Q: What surface of the target does the binder cover?

A: A largely helical patch, edged by loops, on TrkA, a Trk system potassium uptake protein from Bacillota. Nothing here is measured in a lab: structures and outcomes alike are computed.

Q: The target sequence is: MYIIIIGCGRLGSMLAEDLSDSGHNISIVDREAKNLATLGSGFNGLRIKGIEFDNDILIEAGIKNADYIISATPDDNINITVALIAKRIFQVPRIIARINDPKKKRVYDGLGIETINPTELSVYILKSRIEENPK

The starting 64-residue minibinder is: MSLSEAFEKFSSFIKELDIDPDDFEEILEEFEEDILSQLPSEKDREQFLEVFLPFWEEVKKVRQ

Does the binder change K9G sacrifice binding strength?

A: Yes, predicted strength falls sharply. K9 has no steady target contact, yet the candidate has no reliable pose. Glycine may destabilize the binder's first helix.

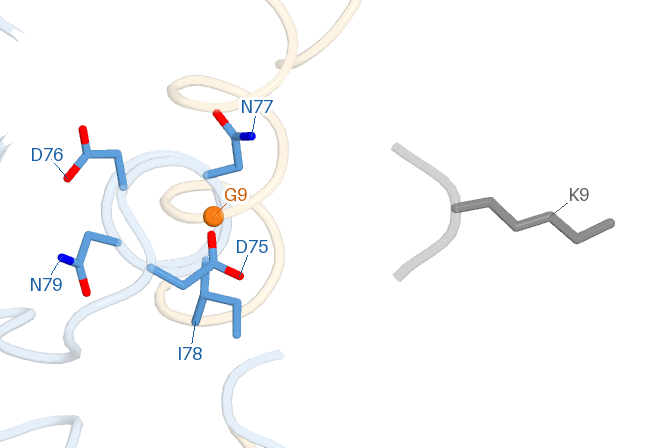
K9G overlaid on the earlier pose near target D76, N77 and I78, with the old side chain gray, the new orange and target residues blue. In every panel, a dashed line is a polar contact in that particular model; the description keeps to bonds found in a majority of the models.

Q: With F7H, F10L and V59A, would the binder hold on more firmly?

A: No, far less firmly in the prediction, and its placement becomes uncertain. In the incumbent, the best design so far, F7 rests against target F53, I85 and I89, F10 against T81 and L84, and V59 against V107. Smaller or more polar replacements probably weaken this packing, though their effects cannot be separated.

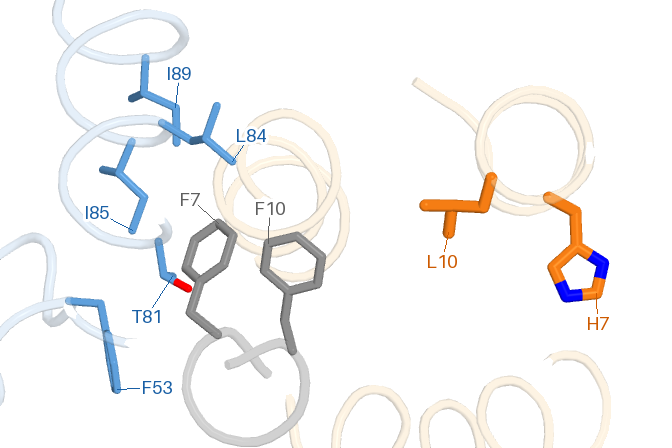
F7H and F10L overlaid on the earlier pose near target F53, L84 and I85.

Q: Are K9S, Q38R and E58R an upgrade?

A: No, they are a large predicted downgrade, with no convincing pose. Only E58 has steady target contacts, with V107, G110 and L111. Arginine may fit poorly there, but the other changes could contribute.

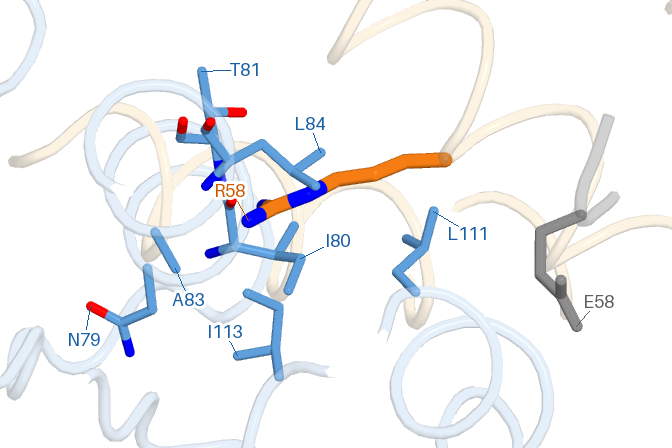
E58R overlaid on the earlier pose near target I80, L84 and L111.

Q: Can you check whether E8R, L17F and E50L give the target a stronger partner?

A: Yes, a stronger one is predicted, and this candidate becomes the incumbent. R8 keeps E8's packing against target F53 but loses the salt bridge to R31. F17 grazes target K104, where L17 had no steady contact. L50 keeps a backbone hydrogen bond to target R88 while its packing moves from R88 to I89, a natural neighbor for leucine. No single change can take the credit.

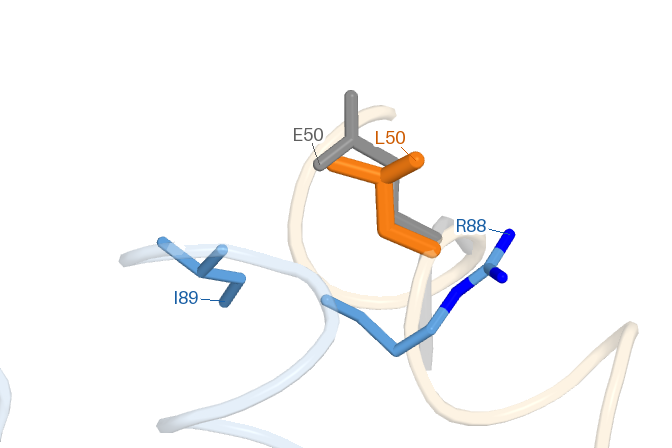
E50L beside target R88 and I89.

Q: Does reverting with R8E sacrifice strength?

A: Yes, a great deal is predicted to go. R8 lies against target F53, and restoring glutamate leaves no dependable pose. So arginine matters in this background, perhaps because it suits an aromatic ring with acidic D54 next door.

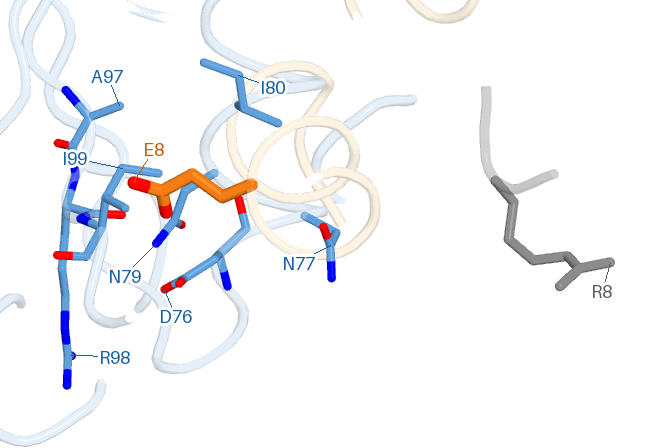
R8E overlaid on the earlier pose near target D76, N77 and R98.

Q: Would I14E, F55I and E58V make the hold firmer?

A: No, the modelled hold is far weaker, and the binder cannot be placed reliably. I14 touches target N77, F55 meets L84 and V107, and E58 lies along V107, G110 and L111. Adding a charge and shortening two side chains may spoil that fit.

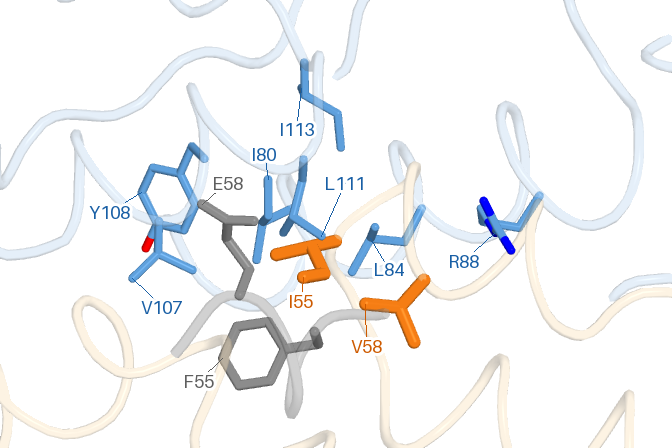
E58V and F55I overlaid on the earlier pose near target L84, V107 and L111.

Q: Is L3H an upgrade?

A: No, it is a steep predicted downgrade, without a trustworthy pose. L3 only brushes target N55, which hardly explains the loss. Leucine may help hold the binder's own helices together.

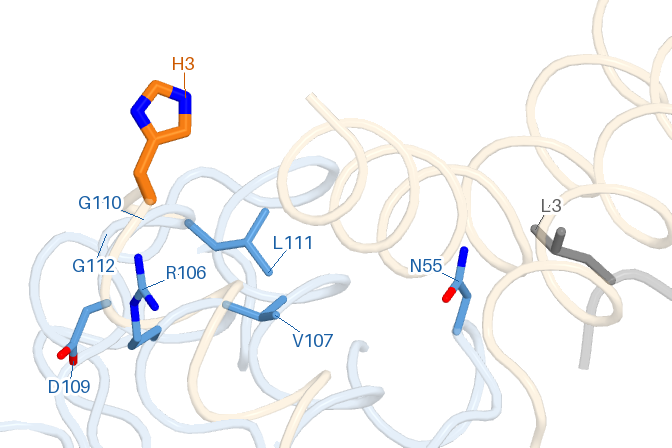
L3H overlaid on the earlier pose near target N55, G110 and L111.

Q: Do F10S, L50V and E58Y make a stronger partner?

A: No, a much weaker one is expected, its position unresolved. Serine removes the ring covering target T81 and L84, valine has less reach toward I89, and tyrosine adds bulk by V107, G110 and L111. Any could be responsible.

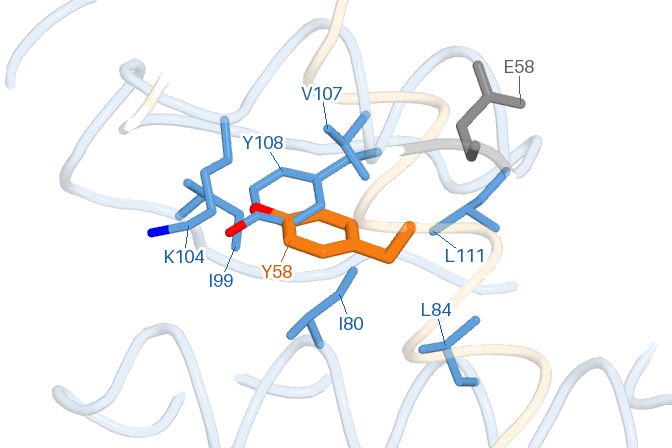
E58Y overlaid on the earlier pose near target L84, V107 and L111.

Q: Do F7L, R8E and F17H cost binding strength?

A: Yes, heavily, as predicted here. All three positions lose their target contacts: F53, I85 and I89 for position 7, F53 for position 8, and the light touch on K104 for position 17. R8E is harmful alone, so the others' share is unclear.

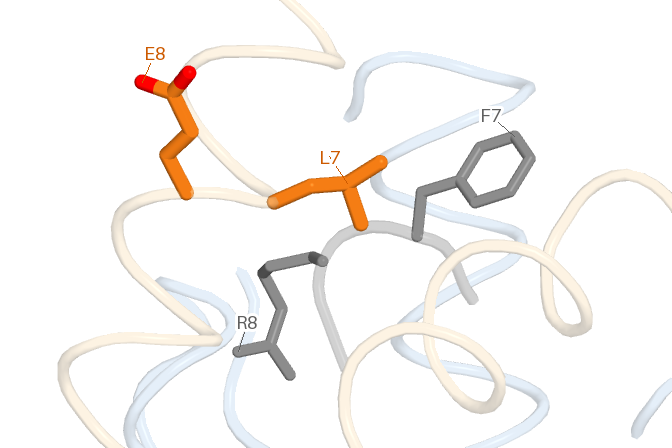
F7L and R8E, with the old binder overlaid on the new pose and no target residue close enough to draw.

Q: With F10S, S11L and I14M, would the binder grip more firmly?

A: No, the computed grip is far looser, with no clear pose. Besides losing F10's ring, the candidate loses S11's hydroxyl, which hydrogen-bonds to the target backbone at N77 and I78. Methionine also replaces I14 against N77. Lost packing and hydrogen bonding plausibly combine.

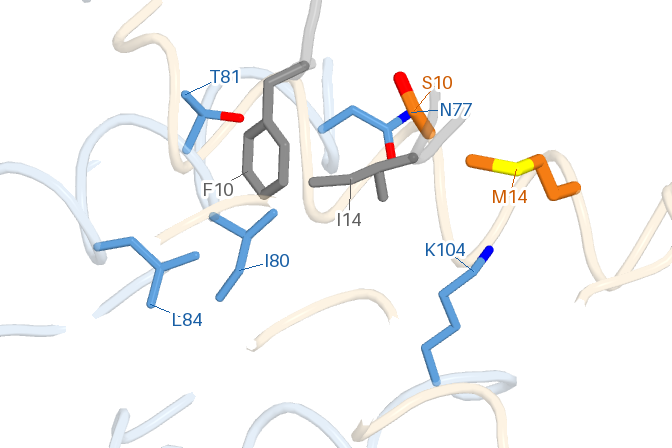
I14M and F10S overlaid on the earlier pose near target N77, T81 and L84.

Q: Is E58D an upgrade?

A: No, it is a major predicted downgrade, and the pose becomes doubtful. Aspartate keeps the charge but is one carbon shorter, suggesting that length matters for lying along target V107, G110 and L111.

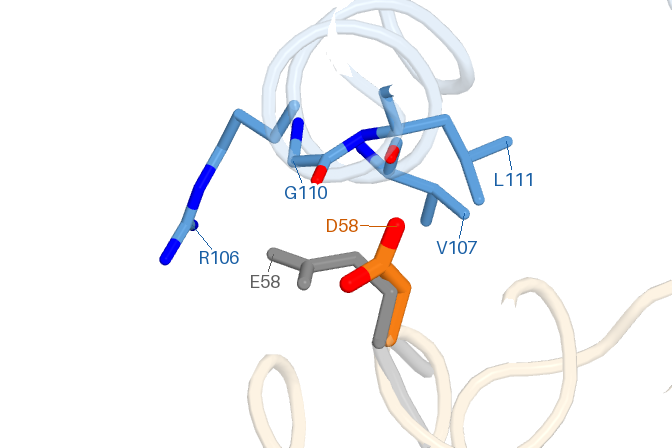
E58D near target R106, V107, G110 and L111.

Q: Does E58Q give the target a stronger partner?

A: Yes, a stronger one in the prediction, and it becomes the incumbent. Glutamine keeps the packing on target V107, G110 and L111 and adds a hydrogen bond to the R106 backbone. Its neutral amide can donate to a carbonyl, as charged glutamate cannot, which may explain the gain. Binder F17 also gains a backbone hydrogen bond to target K104.

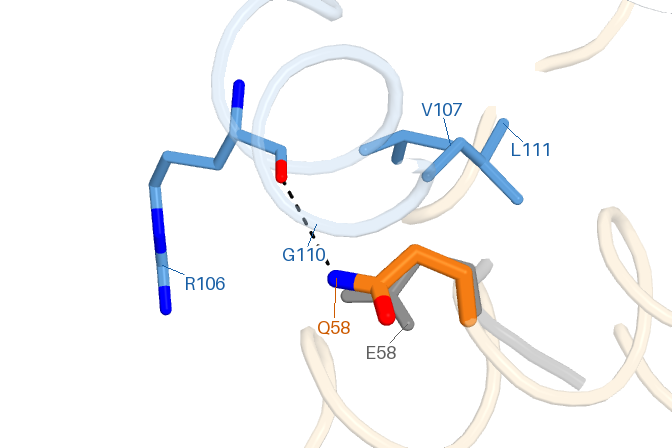
E58Q beside target R106, V107, G110 and L111.

Q: Do S4V, S11V and F55Y sacrifice strength?

A: Yes, predicted strength drops steeply, and the binder shifts. The valines lose S4's contact with target D54 and S11's faint ones with N77, I78 and T81. Position 55 moves from target V107 to L84. Binder F7 also leaves target I89, and F10 leaves T81 and L84, so the damage seems to spread beyond the changes.

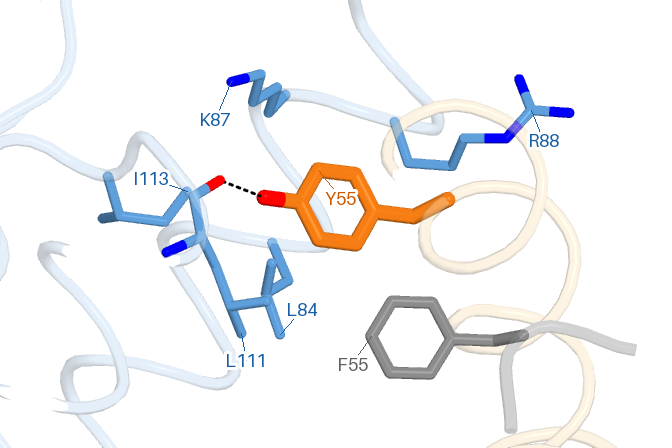
F55Y near target L84, R88 and L111, with the old binder overlaid on the new pose.

Q: Would L3M, S4T and F7Y tighten the hold?

A: No, it is predicted to loosen greatly. M3 loses the slight touch on target N55, while T4 adds I51 and F53 to its D54 contact. Y7 keeps target F53 and I85 but loses I89. Its hydroxyl may suit that nonpolar spot poorly, though this candidate does not isolate it.

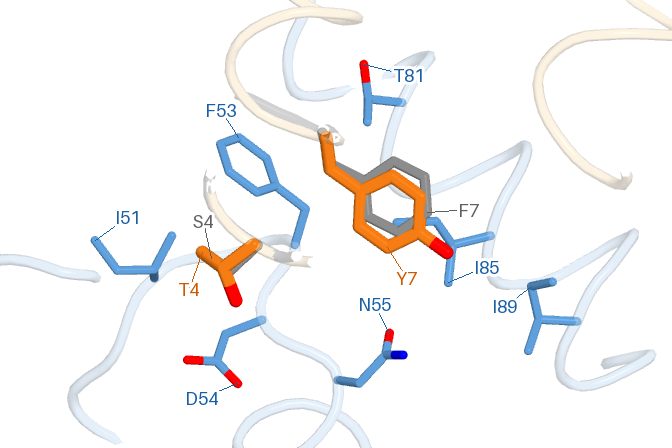
F7Y and S4T near target I51, F53, D54, I85 and I89.

Q: Is F55Y alone an upgrade?

A: No, it is a large computed downgrade, although tyrosine keeps target V107 and adds L84. The contacts don't explain this; burying a hydroxyl among nonpolar side chains may be costly.

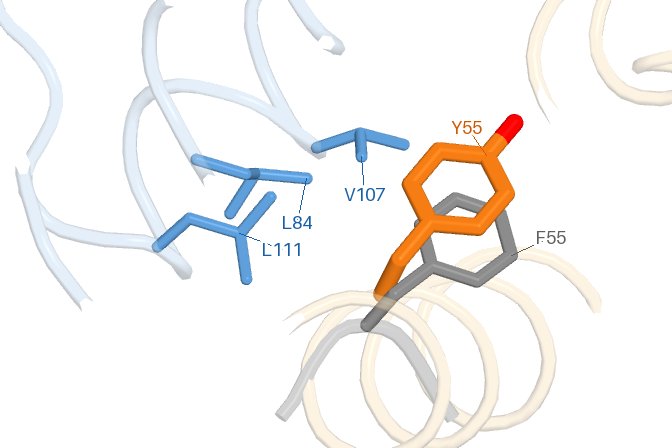
F55Y beside target L84, V107 and L111.

Q: Can you check whether Q47K makes a stronger partner?

A: No, a far weaker one is predicted. Both residues touch target I89, and binder F7 and F55 even gain contacts with target T81 and L84, respectively. The contacts give no clear reason, though a positive charge may be unwelcome here.

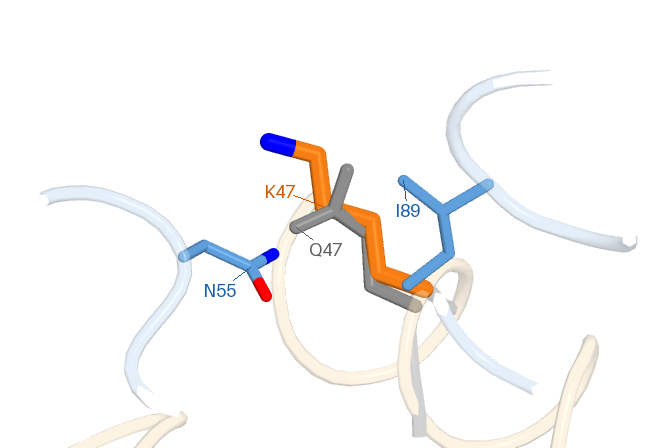
Q47K beside target N55 and I89.

Q: Does K15R sacrifice strength?

A: Yes, the predicted loss is large. Arginine stays against target N77 and forms a salt bridge with D75, but the backbone hydrogen bonds from position 15 to N77 and from binder F17 to target K104 disappear. The bridge apparently fails to compensate.

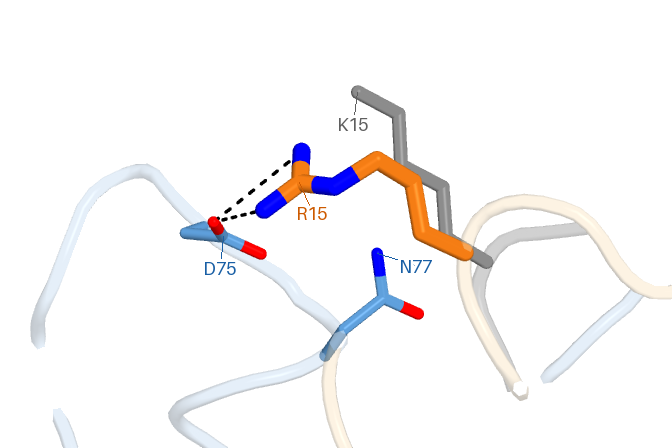
K15R beside target D75 and N77.

Q: Which design is best overall?

A: The one carrying E8R, L17F, E50L and E58Q, with a confidently modelled interface and far better predicted binding than the start.

Its sequence is: MSLSEAFRKFSSFIKEFDIDPDDFEEILEEFEEDILSQLPSEKDREQFLLVFLPFWEQVKKVRQ

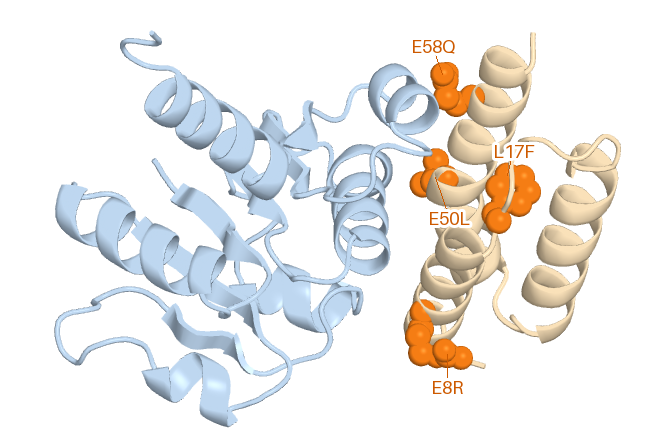
The final complex, with the target pale blue, the binder pale orange and side chains that differ from the start as orange spheres.

Q: What does this target want from a binder?

A: The predictions favor nonpolar packing across its helices: binder F7 against target F53, I85 and I89, F10 against T81 and L84, L50 and V51 by I89, and F55 and V62 against V107. Most of these preferences rest on contacts or combined changes.

Single changes give firmer evidence. They favor arginine over glutamate at binder position 8, by target F53, and glutamine at 58, apparently for its length and its hydrogen bond to the target's R106 backbone. They also favor keeping binder L3, K9, Q47 and K15, the last in a stretch where positions 14, 15 and 17 form backbone hydrogen bonds with target N77 and K104.

The predictions argue against glycine at binder position 9, histidine at 3, aspartate at 58, tyrosine at 55, lysine at 47, and trading backbone hydrogen bonds for a salt bridge at 15.